The starting design is a 122-residue nanobody set against a phosphohydrolase from Micrococcales. All structures and outcomes here are computed predictions, and real binding may differ.

Target sequence: MTGIDLTTWARGPMDELSVEGRIDQVARAQAVAVVAHEGQIDKLGVAYIGHPAAVAARFDPKEQTLEHCAAWLHDVIEDTSVDANLLARAGIHDDVIEVVKLLTRGPDDGDDYYRRIAAHPAARAVKLSDIRHNTDPDRTHLLDAESRERLAAKYRHALHLLGN

Starting nanobody: QVQLQESGGGLVQAGGSLRLSCAASGRTFGILAMGWFRQAPGKEREFVAAVNWNGPDTYNADSVKGRFTISRDNAKNTVSLQMNSLKPEDTAVYYCAADVYLPATGRRKRYWGQGTQVTVSS

Backbone model:
């Protein structure tokens, strides 16, 4: 746990933002996600942005602003050229950036990736929504049987480590 | 829960100095940063200075740069604000704040002291 960015510390914790501050963060998270994922296609041949949108939709943007914003951004560091510094320059709240970093795999990450996520309730909630979207039968029935079984085995293990 | 107790406020003549202190007690592991805000009558609470708890960085509002110095003592869970070259416009209630990481929720929460009055007479 390193230090926090003091130049924005006056802003306060994410859960203490005003309604205006929450609207601002939701708008910024969505805009960054849309631009960062432009041109990307998912495994089903559909625009990739639909995945972050679906993951975020499970979180109330007013009552669960942290999770909602982190869900929109959860693959941005992993799958695009955007890094944590760019997120900060785009005005994304430090609390959101921390969750997005937890959701991003590092080098040599194995089961410890899921254990770190399990220890952070907001990150865990977003990862569970992510897994739910990735394993939706309406989407997975389009994969061949071998791909479906590999996906199911992978996520059974992940859910176990997340304490589900 | 974290409790914050300020001390060191009072009345001082313009050009003088005061040192504020804030002691944190309770569940103080997980402190990420501590700092000071102030609120003058009829005005909104404003940021004054902050320090990271696990690194050397400090940050001061422009209005107090060069005059105020924030410091910390992790062993005593205290933060101090040395206020030099005080001006009547520094008159305010000064509030200590601490951001604490709460593992059970995965959230950062800000705790506040009750405030200490600083009055700078001309």
């Amino acid at each position: 746990m390193t230090g926090i960015d003091l130049t924005t510390w006056a802003r306060g914790p994410m859960d203490e933002l005003s309604v205006e501050g929450r609207i601002d963060q939701v708008a910024r998270a969505q805009a960054v996600a849309v631009v960062a994922h432009e041109g990307q296609i998912d495994k089903l041949g559909v625009a990739y942005i639909g995945h972050p949108a679906a993951v975020a939709a499970r979180f109330d943007p007013k009552e669960q602003t942290l999770e909602h914003c982190a869900a929109w951004l959860h693959d941005v560091i992993e799958d695009t050229s955007v890094d944590a510094n760019l997120l900060a320059r785009a005005g994304i709240h430090d609390d959101v950036i921390e969750v997005v970093k937890l959701l991003t795999r590092g080098p040599d990450d194995g089961d410890d990736y899921y254990r770190r996520i399990a220890a952070h309730p907001a990150a865990r909630a977003v990862k569970l929504s992510d897994i739910r979207h990735n394993t939706d039968p309406d989407r997975t029935h389009l994969l061949d049987a071998e791909s479906r079984e590999r996906l199911a085995a992978k996520y059974r293990h992940a859910l176990h480590l997340l304490g589900n | 829960q974290v409790q914050l107790q300020e001390s060191g406020g009072g009345l001082v003549q313009a050009g003088g100095s005061l040192r504020l202190s804030c002691a944190a007690s309770g569940r103080t592991f997980g402190i990420l940063a501590m700092g000071w805000f102030r609120q003058a009558p009829g005005k909104e609470r404003e940021f004054v200075a902050a320090v990271n708890w696990n690194g050397p960085d400090t940050y001061n509002a422009d209005s107090v740069k060069g005059r105020f110095t924030i410091s910390r003592d992790n062993a005593k869970n205290t933060v101090s604000l040395q206020m030099n070259s005080l001006k009547p416009e520094d008159t305010a209630v000064y509030y200590c704040a601490a951001d604490v990481y709460l593992p059970a929720t995965g959230r950062r929460k800000r705790y506040w002291g009750q405030g200490t009055q600083v009055t700078v007479s001309s």

Residues are numbered sequentially along each chain, without an antibody numbering scheme. The nanobody surrounds the target's helical Trp9 with Ala33, Phe37, Phe47, Ala50, Asp99 and Arg110. Its CDR2 lies along the target's N-terminal loop, while in CDR3, Arg107 forms salt bridges with target Asp15 and Glu67, and Arg108 with target Asp95. Each mutant is compared with the parent sequence, meaning the best design up to that point.

Q: Which is predicted to bind more strongly, the Asn52Tyr mutant or the parent sequence?

A: The mutant appears stronger. In CDR2, Asn52 touches target Gly3, Ile4 and Leu6 and hydrogen-bonds to the Ile4 backbone. Tyrosine keeps that bond, adds another to the Leu6 backbone, and lies against Met1, Ile4 and Leu6, although binder Leu32 loses Met1. A ring with a hydroxyl probably suits this mix of greasy side chains and exposed backbone. Tyr52 is carried forward.

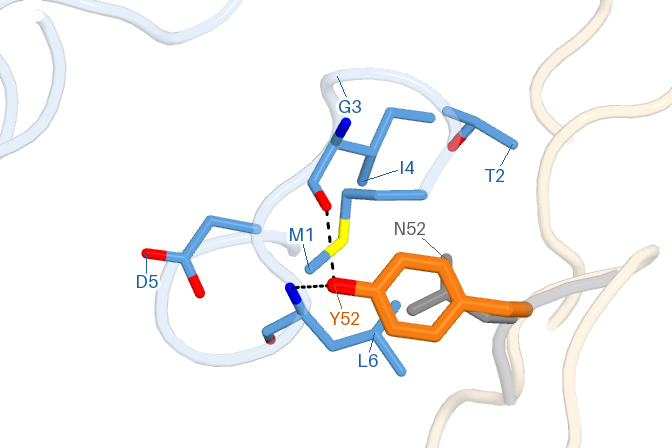
Asn52Tyr beside target Met1 through Leu6, with the old side chain gray, the new one orange and target residues blue. The close-ups each come from a single predicted structure, whose polar contacts are dashed; only those that persist from model to model count as bonds in the text.

Q: Is Phe29Ser with Tyr101Arg a predicted gain, loss or neutral change for binding?

A: A gain. Position 29 in CDR1 has no lasting target contact either way. In CDR3, Tyr101 only grazes target Ala119 and His120, whereas arginine forms a salt bridge with Glu98 and a hydrogen bond to the Thr2 backbone. Binder Gly106 loses its bond to target His120, and Arg108 some packing against Asp95. The new charge pair is a plausible cause, but neither substitution is tested alone. Both are kept.

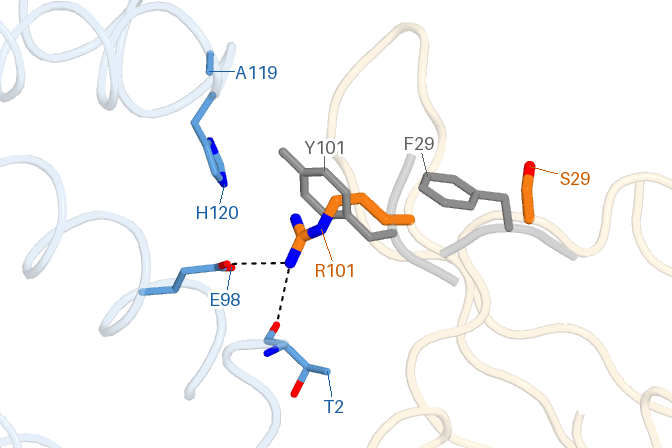
Tyr101Arg and Phe29Ser, with target Thr2, Glu98, Ala119 and His120.

Q: Is the interaction likely to be reinforced by Arg108Val?

A: No, it is likely to be badly undermined. Arg108 in CDR3 rests against target Ile4 and Pro13 and forms salt bridges with Asp94 and Asp95. Valine retains only Pro13, so this acidic patch seems to need both reach and positive charge.

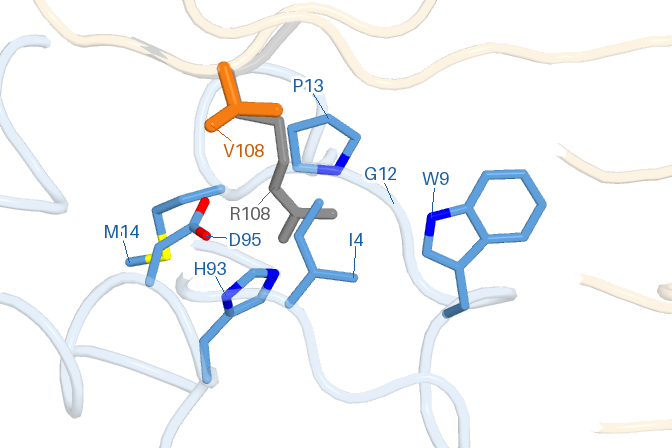
Arg108Val with target residues including Ile4, Pro13 and Asp95.

Q: With Asp99Ser, would the nanobody be expected to hold the target more firmly?

A: No, far less firmly. Asp99 in CDR3 touches target Trp9 and hydrogen-bonds to it, a natural role for a carboxylate beside an indole NH. Serine may be too short to do the same, though the mutant cannot be placed reliably enough to check.

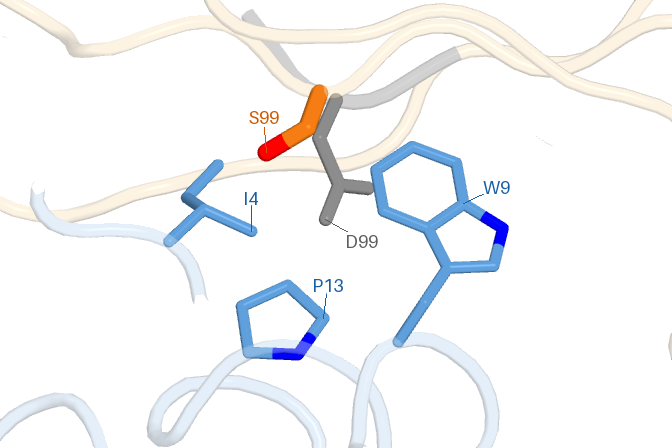
Asp99Ser with target Ile4, Trp9 and Pro13.

Q: How does Tyr59Asp rank against the parent sequence in predicted binding?

A: They look equivalent. Tyr59 in CDR2 lies against target Leu6 and Thr7, while aspartate reaches only Leu6. Losing Thr7 has no evident cost in this mutant, and the parent sequence keeps tyrosine.

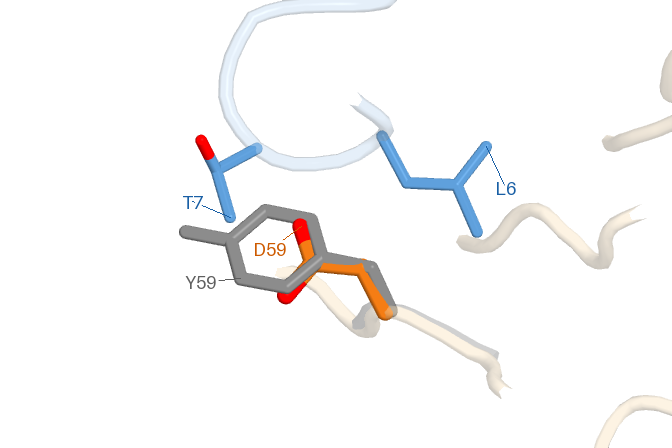
Tyr59Asp with target Leu6 and Thr7.

Q: Should Asp99Val be labelled a gain, a loss or neutral for modelled binding?

A: A large loss. Valine still touches target Trp9 but cannot hydrogen-bond to it. Binder Tyr52 and Arg101 lose their bonds to the target's Leu6 and Thr2 backbone, and Arg110 trades packing against Trp9 for a salt bridge with Glu16. The Asp99 bond may help hold the wider interface in register.

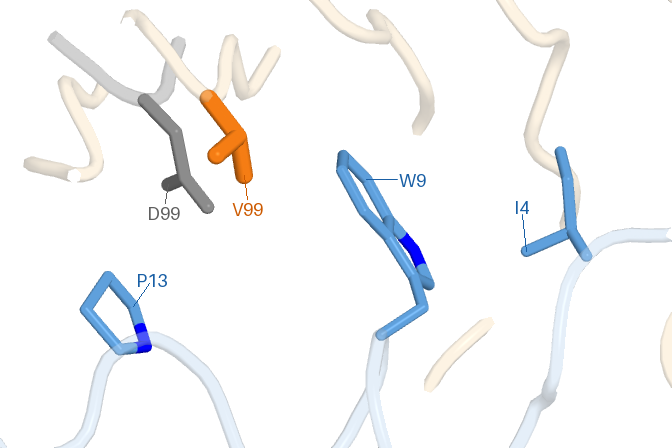
Asp99Val with target Ile4, Trp9 and Pro13.

Q: Are Gly35Phe and Thr58Lys together likely to strengthen the interaction?

A: No, they are predicted to weaken it greatly. Gly35 in CDR1 only skims target Trp9. Phenylalanine presses against Trp9 and Ala10, but framework Phe37 and Phe47 lose Trp9, and binder Leu32 shifts to it from Ile4. In CDR2, Lys58 gives up threonine's faint contact with target Leu6. Crowding around Trp9 is plausible, though the two effects cannot be separated.

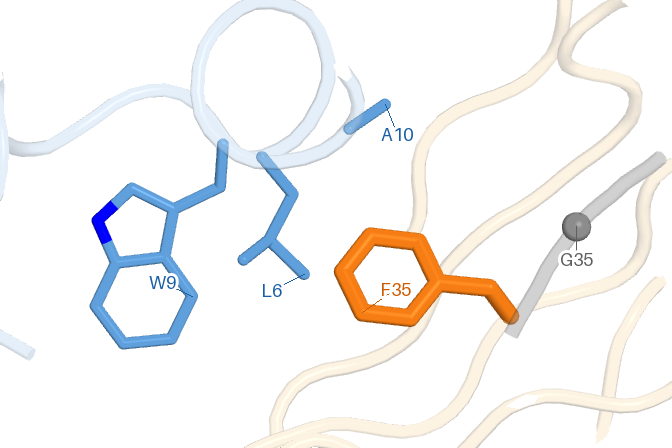
Gly35Phe with target Leu6, Trp9 and Ala10.

Q: Would Tyr59Ala with Thr105Ser give a firmer predicted grip?

A: No, a much looser one. Alanine keeps target Leu6 but loses Thr7. In CDR3, Thr105 brushes target Pro121, and serine brushes Pro121 and Ala122. Since Tyr59Asp also loses Thr7 without harm, these contacts do not explain the drop, and neither substitution can be singled out.

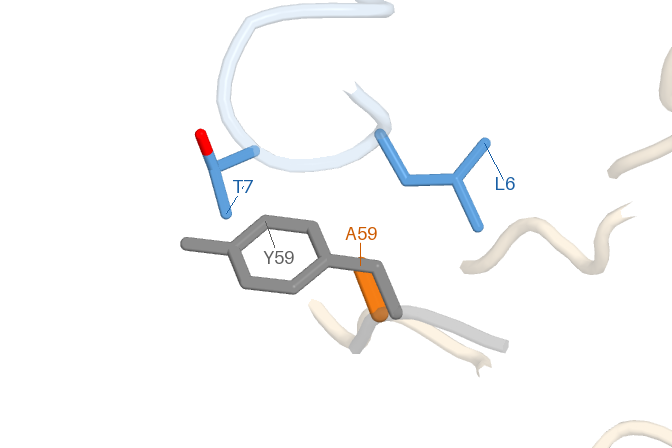
Tyr59Ala with target Leu6 and Thr7.

Q: Which should bind more strongly in the model, the parent sequence or Thr105Ser with Arg108Gly?

A: The parent sequence, by a wide margin. The mutant has no trustworthy placement. Thr105 has only a marginal contact to lose, while glycine removes the side chain that pairs with target Asp94 and Asp95. That fits the Arg108Val result, although Ser105 may contribute.

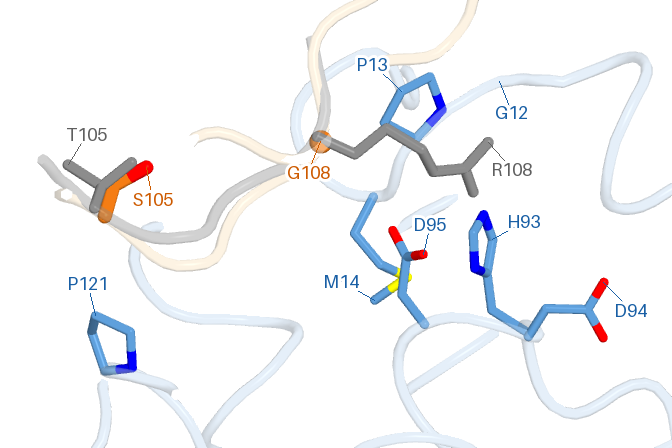
Arg108Gly and Thr105Ser, with target residues including Pro13, Asp94, Asp95 and Pro121.

Q: Is Leu32Ser with Thr105Trp a gain, a loss or neutral in predicted affinity?

A: A large loss, with no dependable binding geometry. In the parent sequence, Leu32 of CDR1 covers target Thr2 and Ile4, and Thr105 just reaches Pro121. Serine offers less hydrophobic surface and tryptophan needs far more room, so either could be responsible.

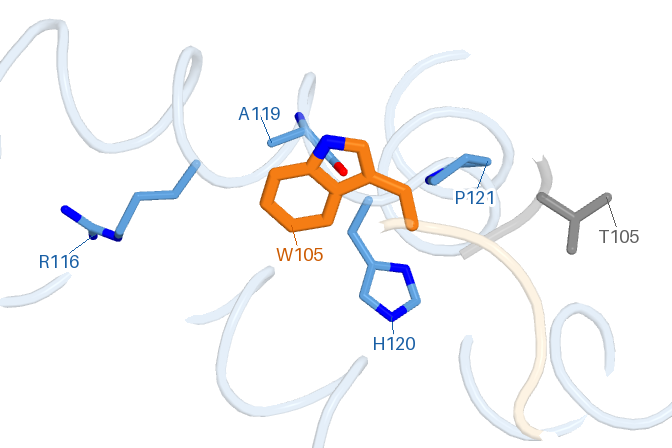
Thr105Trp laid onto the parent sequence's pose, with target Arg116, Ala119, His120 and Pro121.

Q: Is Asp57Glu likely to reinforce the interaction?

A: No, it likely leaves it as is. Both acids sit in CDR2 at the edge of the interface, hardly meeting target Leu6. The extra methylene preserves the charge and finds no new partner, and Asp57 stays.

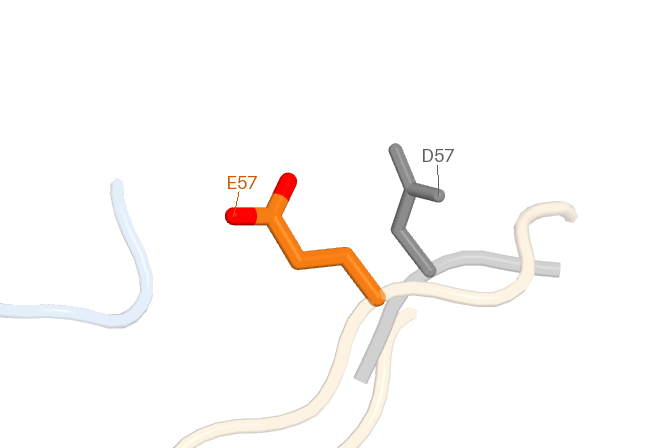
Asp57Glu, with no target residue close enough to be drawn.

Q: If the nanobody carried Tyr59Leu, would it be expected to hold on more firmly?

A: No, much less firmly. Leucine keeps target Leu6 but loses Thr7, and binder Arg101 loses its bond to the Thr2 backbone. Hydrophobicity alone apparently cannot replace tyrosine, though the local contacts do not show why aspartate fares better.

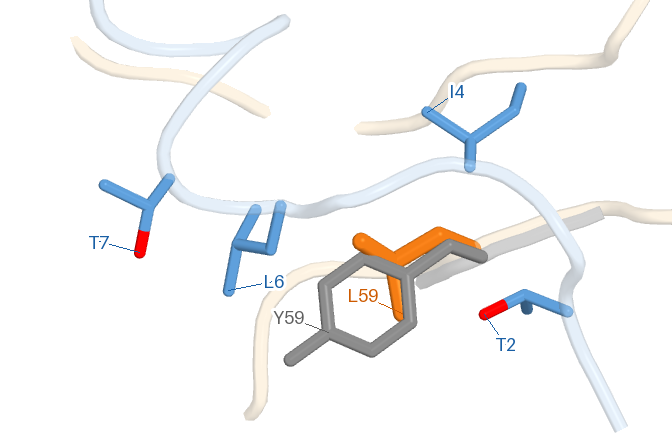
Tyr59Leu with target Thr2, Ile4, Leu6 and Thr7.

Q: Between Gly106Arg and the parent sequence, which has the stronger predicted binding?

A: The mutant. Gly106 in CDR3 only grazes target His120 and Pro121. Arginine settles against His120, and binder Arg108 regains its packing against target Asp95. No new salt bridge appears, so the benefit may come from having a side chain to meet the histidine. Arg106 joins the parent sequence.

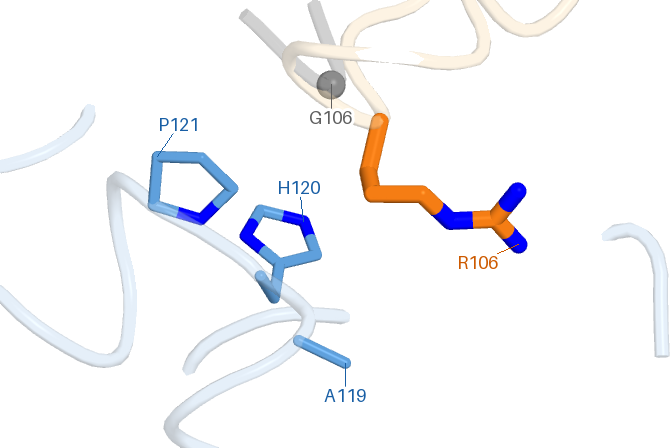
Gly106Arg with target Ala119, His120 and Pro121.

Q: Does Arg106Ser count as a predicted gain, loss or neutral change?

A: Neutral. Serine still contacts target His120 and adds a hydrogen bond to the Ala119 backbone, while binder Arg108 loses its packing against Asp95. This suggests that contact with His120 matters more than charge or length. Arg106 is retained.

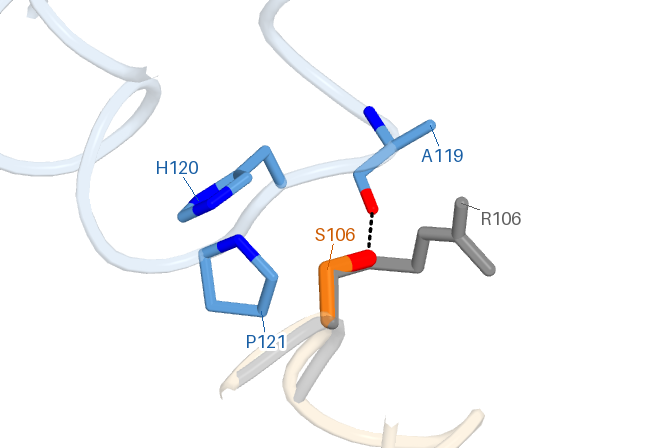
Arg106Ser with target Ala119, His120 and Pro121.

Q: Is the modelled interaction reinforced by Ala33Arg?

A: No, it is severely undermined. Ala33 in CDR1 sits directly against target Trp9. The mutant's position on the target is uncertain, but a long, charged side chain probably cannot fit where a methyl group meets the ring.

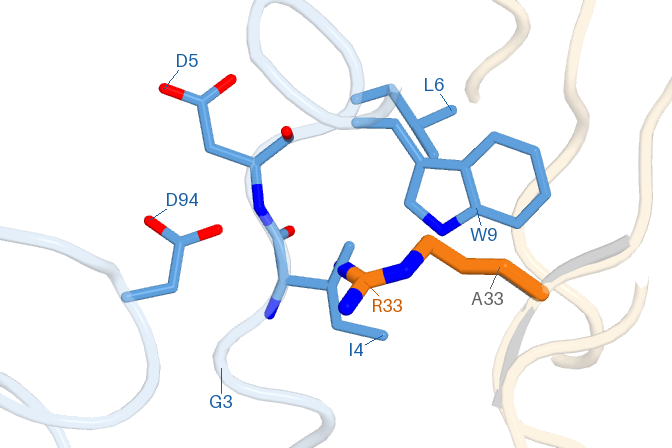
Ala33Arg laid onto the parent sequence's pose, with target residues including Ile4, Leu6, Trp9 and Asp94.

Q: Would Tyr59Gly be expected to tighten the nanobody's hold?

A: No, it is expected to loosen it greatly. Without a side chain, position 59 loses target Thr7 and scarcely reaches Leu6. The lost cover over Leu6 may matter, as may glycine's greater backbone flexibility.

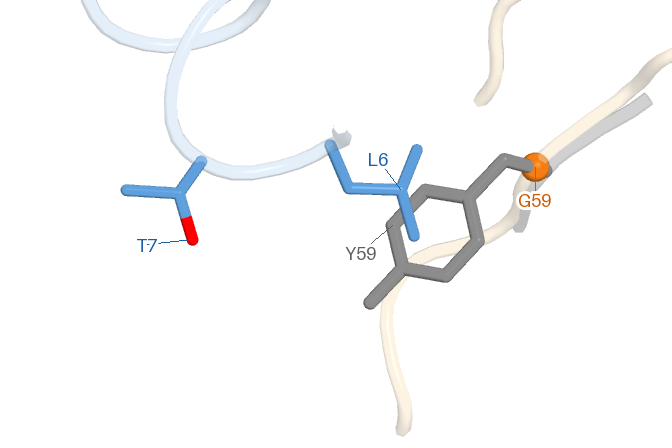
Tyr59Gly with target Leu6 and Thr7.

Q: Which is predicted to be the stronger binder, Asp57Trp or the parent sequence?

A: The parent sequence, by far. Asp57 makes only glancing contact with target Leu6, yet the mutant yields no reliable complex. That contact does not explain the result; the bulk or the lost charge might disturb CDR2.

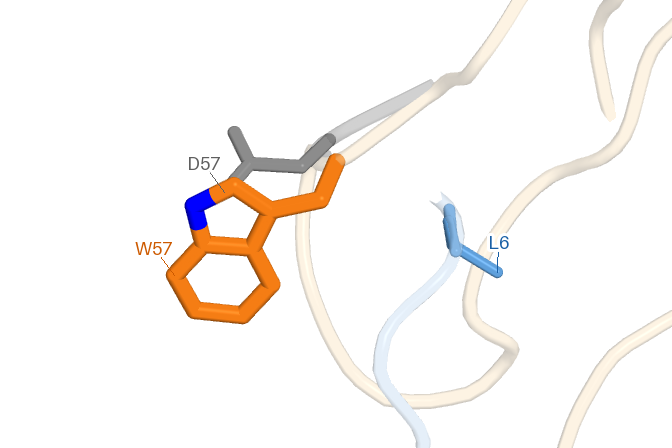
Asp57Trp laid onto the parent sequence's pose, with target Leu6.

Q: For computed binding, is Asp99Tyr a gain, a loss or neutral?

A: A large loss. Tyrosine spreads across target Ile4, Trp9, Gly12 and Pro13 but lacks the hydrogen bond to Trp9. Binder Arg108 loses packing against Pro13 and Asp95, and Arg110 against Trp9, although they gain salt bridges with target Glu98 and Glu16 respectively. As with valine, hydrophobic contact does not seem to replace aspartate's bond.

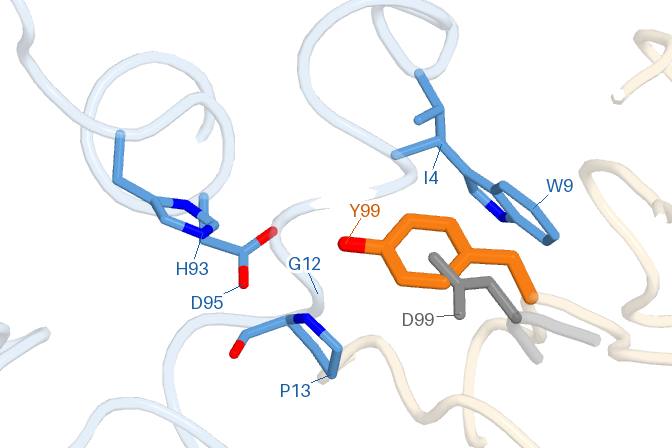
Asp99Tyr with target residues including Ile4, Trp9, Gly12 and Pro13.

The best design overall carries Phe29Ser, Asn52Tyr, Tyr101Arg and Gly106Arg. Its interface is modelled with confidence, and its predicted binding is far better than the starting design's.

Final nanobody: QVQLQESGGGLVQAGGSLRLSCAASGRTSGILAMGWFRQAPGKEREFVAAVYWNGPDTYNADSVKGRFTISRDNAKNTVSLQMNSLKPEDTAVYYCAADVRLPATRRRKRYWGQGTQVTVSS

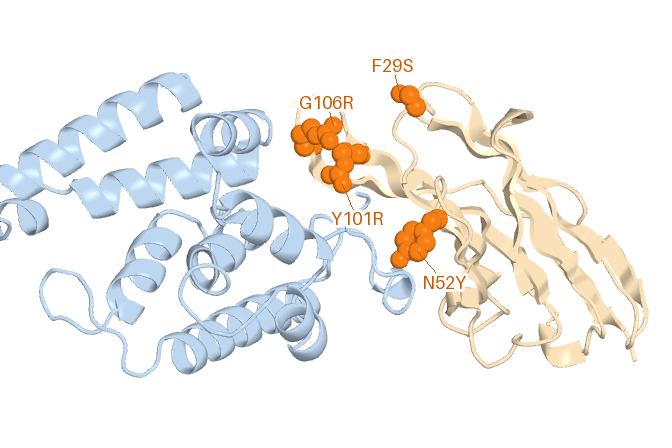
The final complex, with the target pale blue, the nanobody pale orange and side chains that differ from the start as orange spheres.

The predictions favor a close fit around the target's Trp9, with binder Asp99 supplying a hydrogen bond, Ala33 staying small, and Phe37, Phe47 and Arg110 lining the site. Along the target's N-terminal loop, they favor Tyr52, which combines packing with backbone hydrogen bonds, alongside Leu32 and Tyr59. Of the replacements tried at 59, only aspartate holds level.

The target's acidic residues are met by CDR3 arginines: Arg108 at Asp95, Arg101 at Glu98, and Arg107 at Asp15 and Glu67, though Arg107 is never varied. Beside target His120, either arginine or serine serves at binder position 106. The predictions argue against replacing Asp99, shortening Arg108, and adding bulk at 33 or 57, with bulk at 35 also suspect.